The target is a DUF402 domain-containing protein from Chloroflexota, and the binder is an 80-residue minibinder. All structures and binding outcomes here are computer predictions, not measurements.

Target sequence: MTRARIEKRDHAGVYVWHYFGDVIEQSDSHVVIGSRMGRDILTAYVHFRQGDRMVETFYADRWYNIFEMHDVDDDRLKGWYCNICRPAHLTSADDTLLIQYDDLALDAFVDPFGNLLVLDEDELDALHLSRAADSGGMARDGGAHRSCRAAADPVSRCDEAYKWLT

Starting binder: NVKEILEEMAEDPDDESNREAIFFIMRIYLKKFKRKNGDEDDIKFLKSTMKAFVKADDDEVPAIVENFASFIQEKEEEEQ

The predicted pose of the binder on its target:
């Protein structure tokens, strides 16, 4: 089982924090990581529950990453948390994958029906604090379960708004 | 700074993933303005800009993105 270190940086490339996860899938262009939510965060559109299974996709060739959320009790898809970032740098060393990305402070939630939803600043702050507090052990158990579809679908599923513009 | 980021993406307008990311950002801002009951003229500008972006040739993208980025920067400065 390959372990991943996920390193978030700000828009200037300055280290912010890191956490760990288990590699589910890896290719030259992307990597899929498993992890678990560390605490409860209630927002207007979704309840991020402690223990929710997160399937996180980081791209080496796209300006976003996508965190797919599954409920801790019944594993139902809750939606995707989408972050705008510079393409990630993926570096393999021994048994560890290093994933480094520059966060650009733009994010949105896409629900299972494809609706794009914007969280307010208090909700975003609470969510980011939860991720920082979880660096280390939380990802160990949550990464074992696979999602059949983790990747770019939330961005593509919003194509409906795209079509009305033509 | 959102403007610098958007302009960086627009340097390679023939990259489909760059176009996807820029358009996703435009959708995020449209939702933000609608959620805050934003000015009708601002919403109209955002929709018009998105329509122009979808139809844009590669050489038209930098100017469209610059206009969008400048609009967002101005609005963010007004909120401070």
């Amino acid at each position: 089982m390959t372990r991943a270190r996920i390193e978030k940086r700000d828009h200037a490339g300055v280290y912010v924090w890191h956490y760990f996860g288990d590699v589910i899938e890896q290719s030259d262009s992307h990597v899929v990581i498993g992890s678990r939510m560390g605490r409860d965060i209630l927002t207007a559109y979704v309840h991020f529950r402690q223990g929710d299974r997160m399937v996180e996709t980081f791209y080496a060739d796209r300006w976003y990453n996508i965190f797919e959320m599954h409920d801790v009790d019944d594993d139902r898809l809750k939606g995707w948390y989408c972050n705008i970032c510079r393409p990630a740098h993926l570096t393999s060393a021994d048994d560890t994958l290093l994933i480094q990305y520059d966060d650009l402070a733009l994010d949105a939630f896409v629900d299972p029906f494809g609706n794009l939803l914007v969280l307010d600043e208090d909700e975003l702050d609470a969510l980011h604090l939860s991720r920082a507090a979880d660096s280390g052990g939380m990802a160990r158990d949550g990464g074992a379960h696979r999602s059949c579809r983790a990747a770019a679908d939330p961005v593509s599923r919003c194509d409906e708004a795209y079509k009305w513009l033509t | 700074n959102v403007k610098e980021i958007l302009e960086e993406m627009a340097e390679d307008p023939d990259d489909e993933s760059n176009r996807e990311a820029i358009f996703f950002i435009m959708r995020i801002y449209l939702k933000k303005f609608k959620r805050k009951n934003g000015d009708e003229d601002d919403i109209k500008f955002l929709k018009s800009t998105m329509k122009a972006f979808v139809k844009a040739d590669d050489d038209e993208v930098p100017a469209i993105v610059e206009n969008f980025a400048s609009f967002i920067q101005e609005k963010e400065e007004e909120e401070q």

The binder's helix 2 lays F24, I25, I28 and Y29 across target strands bearing I84, L106, A108 and L116. Helix 1 meets target W63 and L104, while helix 3 rests against target W164 and L165. Each step alters the best design so far and is compared with it.

Step 1. Is K47→R bad news for binding?

Prediction: No, good news: binding rises, and the change is kept. In helix 3, arginine packs against target W164 just as lysine did. Its flat, charged tip may suit an aromatic ring better, though the contacts show no clear cause.

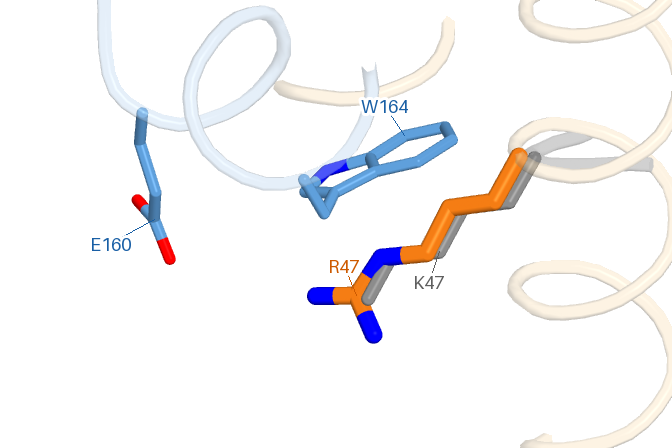
K47→R near target E160 and W164, with the old side chain gray, the new one orange and target residues blue. Dashes in these pictures mark polar contacts in a single prediction; the description keeps to bonds found in a majority of the models.

Step 2. Where do S17→N, F23→L, I28→L and K32→E together belong: stronger binder, weaker binder or no change?

Prediction: A much weaker binder. Helix 2 loses its packing from position 28 onto target D107 and A108, and from 32 onto target V118. N17 hydrogen-bonds to the backbone of target D61, but the binder shifts. No single change can be blamed.

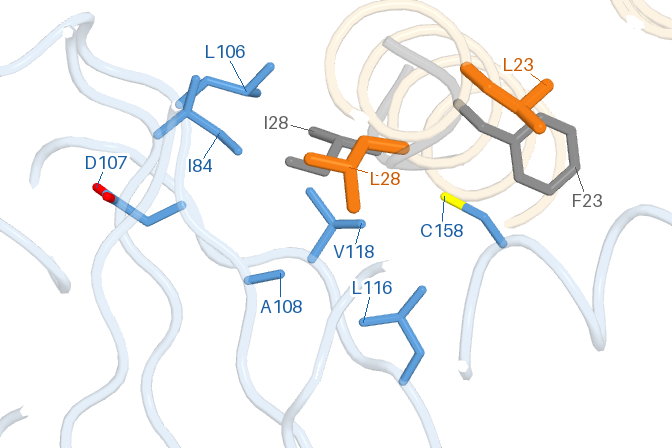
I28→L and F23→L, with target L106, D107, A108 and C158.

Step 3. Does F24→L bring about stronger binding?

Prediction: No, binding weakens. In helix 2, phenylalanine reaches target C82, I84, A108, V110, L116 and V155. Leucine keeps only I84, and the binder moves. In this setting, the smaller side chain seems to underfill the hydrophobic patch.

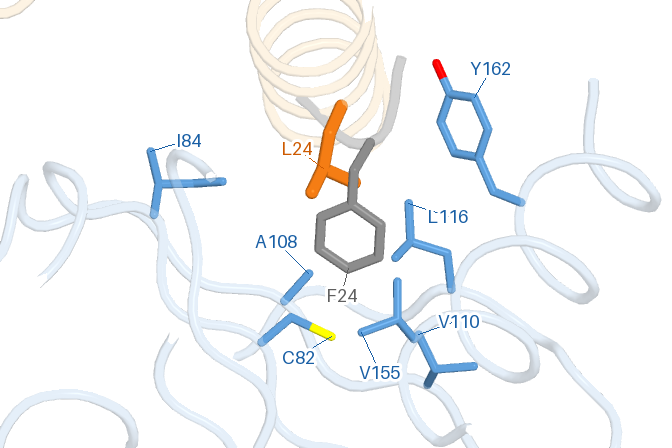
F24→L among target C82, I84, A108, V110, L116 and V155.

Step 4. Is the F24→W variant better, worse or a tie?

Prediction: Far worse. Tryptophan reaches target C158 but gives up C82, A108 and V155, displacing the binder. Its larger ring probably fits the patch poorly.

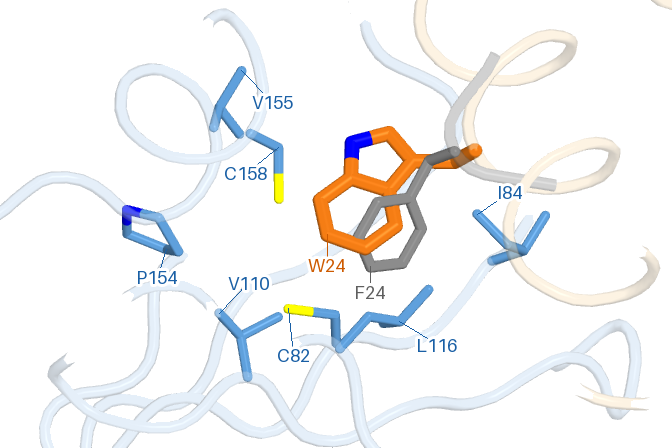
F24→W among target C82, I84, V110, L116 and C158.

Step 5. Do S17→G, N18→Y, R27→A and K31→H together spell trouble for binding?

Prediction: Yes, binding suffers. Along helix 2, G17 loses target R62, Y18 finds no stable partner and A27 only grazes target L116. H31 adds target L117, yet the binder shifts. Glycine can loosen a helix, but the individual effects cannot be separated.

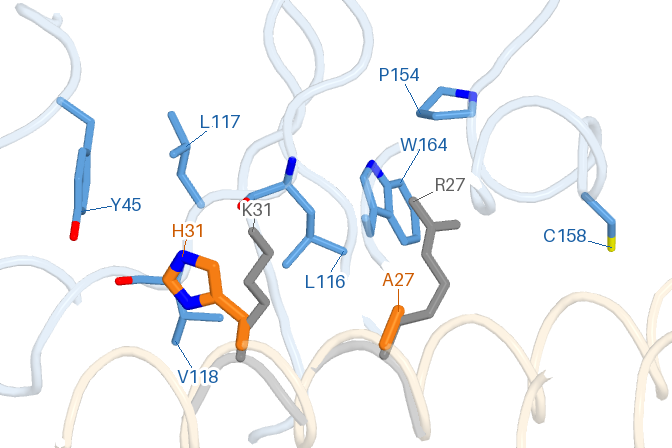
K31→H and R27→A, with target L116, L117, V118 and W164.

Step 6. Which bin takes R27→Y: stronger, weaker or unchanged binding?

Prediction: Much weaker. Tyrosine keeps arginine's contact with target L116 and adds A161, while the binder's F24 loses target A108. A rigid ring here may crowd the neighboring packing.

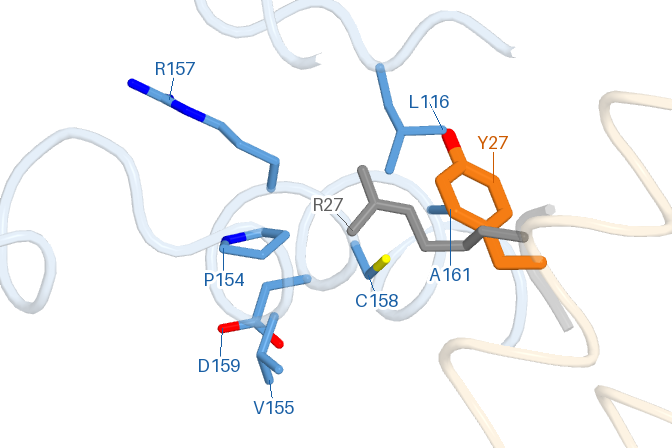
R27→Y near target L116, C158 and A161.

Step 7. Do I5→V, F24→W, R27→K and K31→H yield a tighter binder?

Prediction: No, binding weakens sharply. V5 in helix 1 and H31 keep their target partners, but K27 only brushes target L116 and C158, and W24 loses target C82, I84 and A108. Tryptophan is a suspect, given step 4.

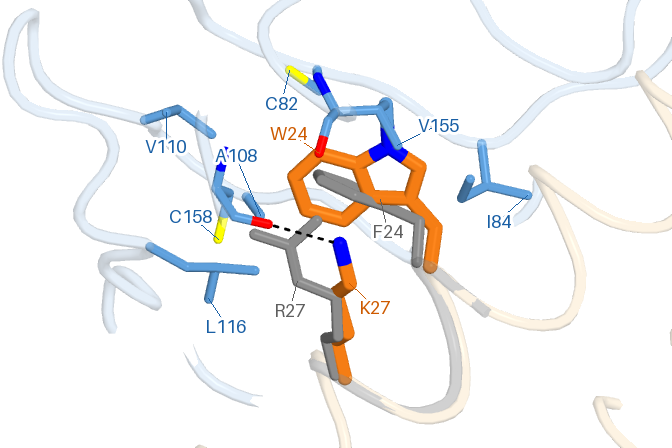
F24→W and R27→K, with target I84, A108, L116 and C158.

Step 8. How would you tag A21→Y: better, worse or tie?

Prediction: Far worse. This helix 2 alanine lightly touches target W63, Y64 and I84. With tyrosine, the binder has no reliable placement, suggesting too little room for a ring.

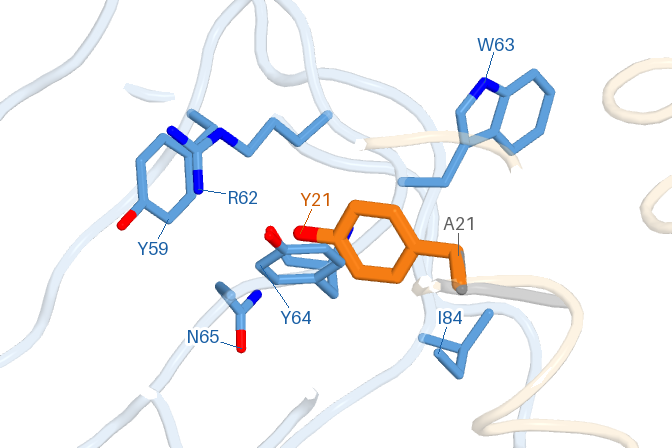
A21→Y laid onto the earlier design's pose, near target W63, Y64 and I84.

Step 9. Is I25→V bad news for binding?

Prediction: No, it is roughly neutral, and I25 stays. Valine is one carbon smaller but similarly branched, and still packs against target I84 and L106, which may explain the tolerance.

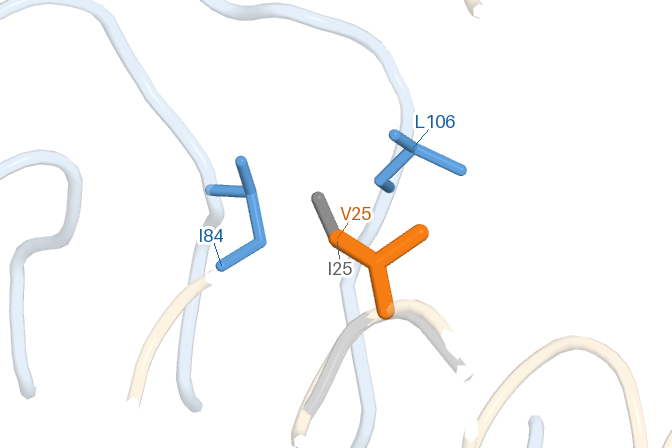
I25→V beside target I84 and L106.

Step 10. Does R27→A sort as a stronger binder, a weaker one or no change?

Prediction: A stronger binder, and the change is kept. Arginine lay against target L116; alanine instead meets target W164, as the binder's F23 and F24 now do too. Removing bulk apparently lets that tryptophan settle against helix 2. In step 5, the accompanying changes evidently masked or prevented this benefit.

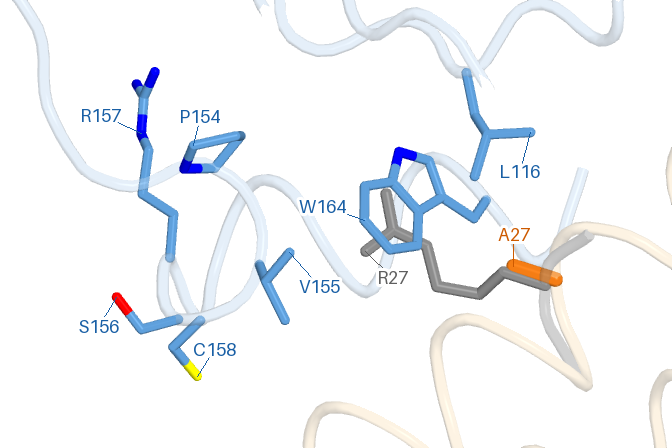
R27→A near target L116, C158 and W164.

Step 11. Do S17→T, A21→N, R35→K and V54→A strengthen binding?

Prediction: No, binding falls steeply, and no dependable bound arrangement emerges. Previously, S17 met target R62 and Y64, R35 hydrogen-bonded to the backbone of target V118, and V54 in helix 3 touched target Y162. Enlarging A21 echoes step 8, but is not isolated here.

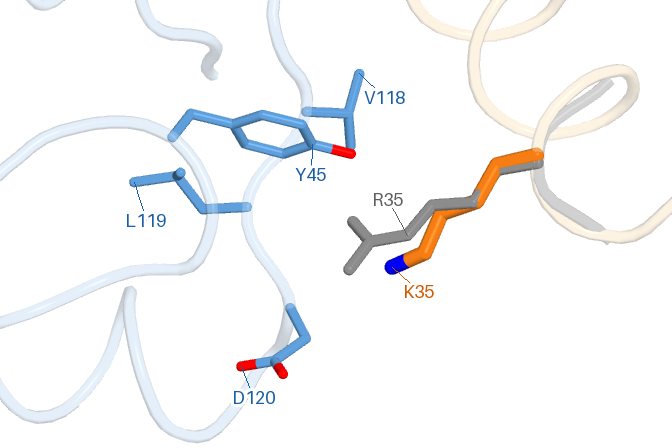
R35→K laid onto the earlier design's pose, near target Y45, V118 and D120.

Step 12. Better, worse or tie: which tag fits K32→S?

Prediction: Far worse. Lysine in helix 2 packs against target V118, whereas serine scarcely reaches it, and the binder shifts. Glutamate also lost this packing in step 2, so lysine's long hydrocarbon stem, perhaps with its positive charge, appears important.

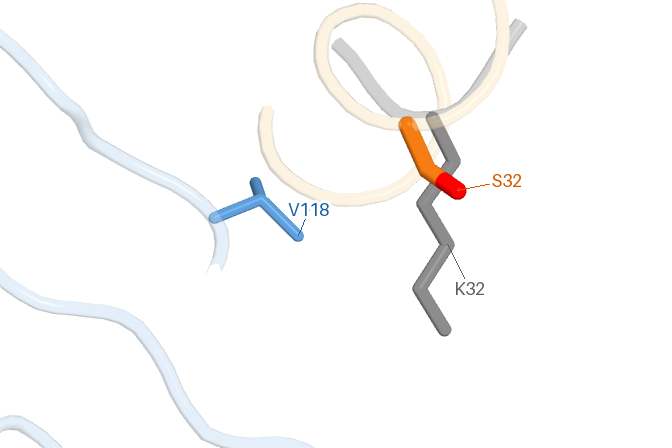
K32→S beside target V118.

Step 13. Do M9→I, E20→D, F24→L and L30→F together hurt binding?

Prediction: No, binding improves, and all four are kept. I9 in helix 1 retains target W63, and F30 in helix 2 retains target L165. D20 trades a hydrogen bond to target Y64 for one to the backbone of target R157, despite lying near the like-charged target D159. L24 loses target C82 and A108 but holds I84, L116, V155 and W164. Leucine fared worse in step 3, so its surroundings seem to matter; no one change can claim the gain.

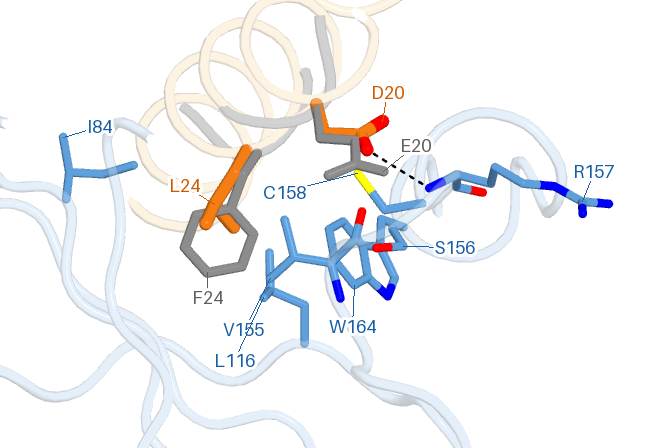
F24→L and E20→D, with target I84, L116, V155, R157 and W164.

Step 14. Is F23→L stronger, weaker or no change?

Prediction: Essentially no change, and F23 stays. Leucine exchanges the ring's contacts with target C158, D159 and W164 for A161, while the binder's K31 gains a hydrogen bond to the backbone of target W164. These may offset each other.

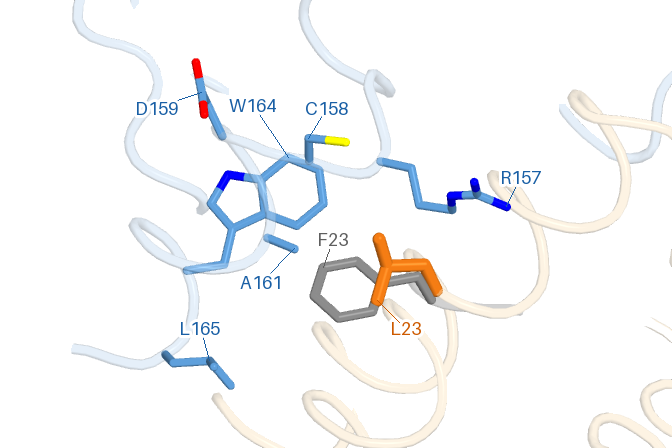
F23→L near target C158, D159, A161 and W164.

Step 15. Do S17→Y, D20→M, K31→F and M50→V bring about stronger binding?

Prediction: No, it weakens greatly. Y17 gains a hydrogen bond to target R62, and V50 in helix 3 keeps target L165. However, M20 cannot make aspartate's bond to target R157, F31 loses target L116, and the binder's L24 loses target V155 and W164. These losses plausibly outweigh the gain.

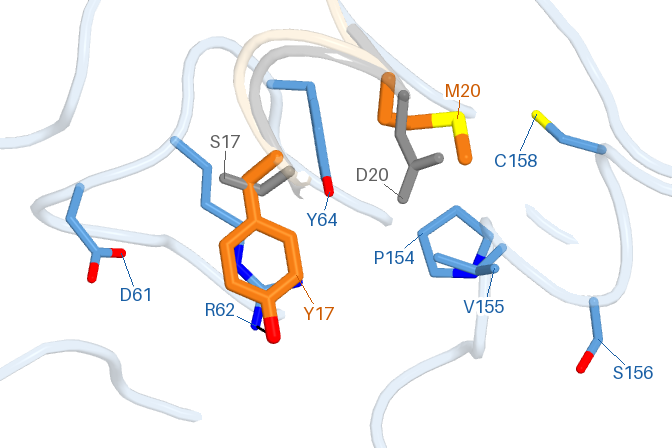
D20→M and S17→Y, with target R62, Y64, V155 and C158.

The best design overall comes from step 13 and carries M9→I, E20→D, F24→L, R27→A, L30→F and K47→R. Its interface is modelled with confidence, and it is predicted to bind far better than the start.

Final binder: NVKEILEEIAEDPDDESNRDAIFLIMAIYFKKFKRKNGDEDDIKFLRSTMKAFVKADDDEVPAIVENFASFIQEKEEEEQ

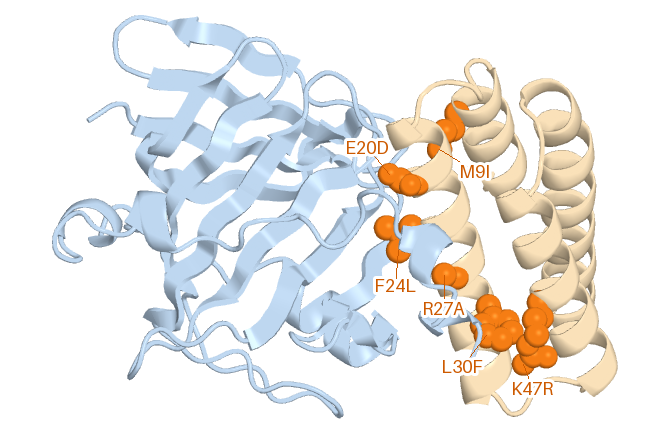
The final complex, with the target pale blue, the binder pale orange and side chains that differ from the start as orange spheres.

For this target, the predictions favor a hydrophobic face on binder helix 2, with positions 24, 25 and 28 covering target I84, L106, A108 and L116. Position 24 takes phenylalanine or, in the final setting, leucine; 25 accepts isoleucine or valine. They favor alanine at 21 and 27, the latter leaving room for target W164, along with lysine at 32 against target V118 and arginine at 47 near target W164 and L165.

The best design also places hydrophobic side chains at binder position 9 against target W63 and at 30 against target L165. Binder D20 hydrogen-bonds to the backbone of target R157, and binder R35 forms a salt bridge with target D120, though none of these was tested alone. The predictions argue against tyrosine at binder position 21 or 27, tryptophan at 24 and shortening K32 to serine.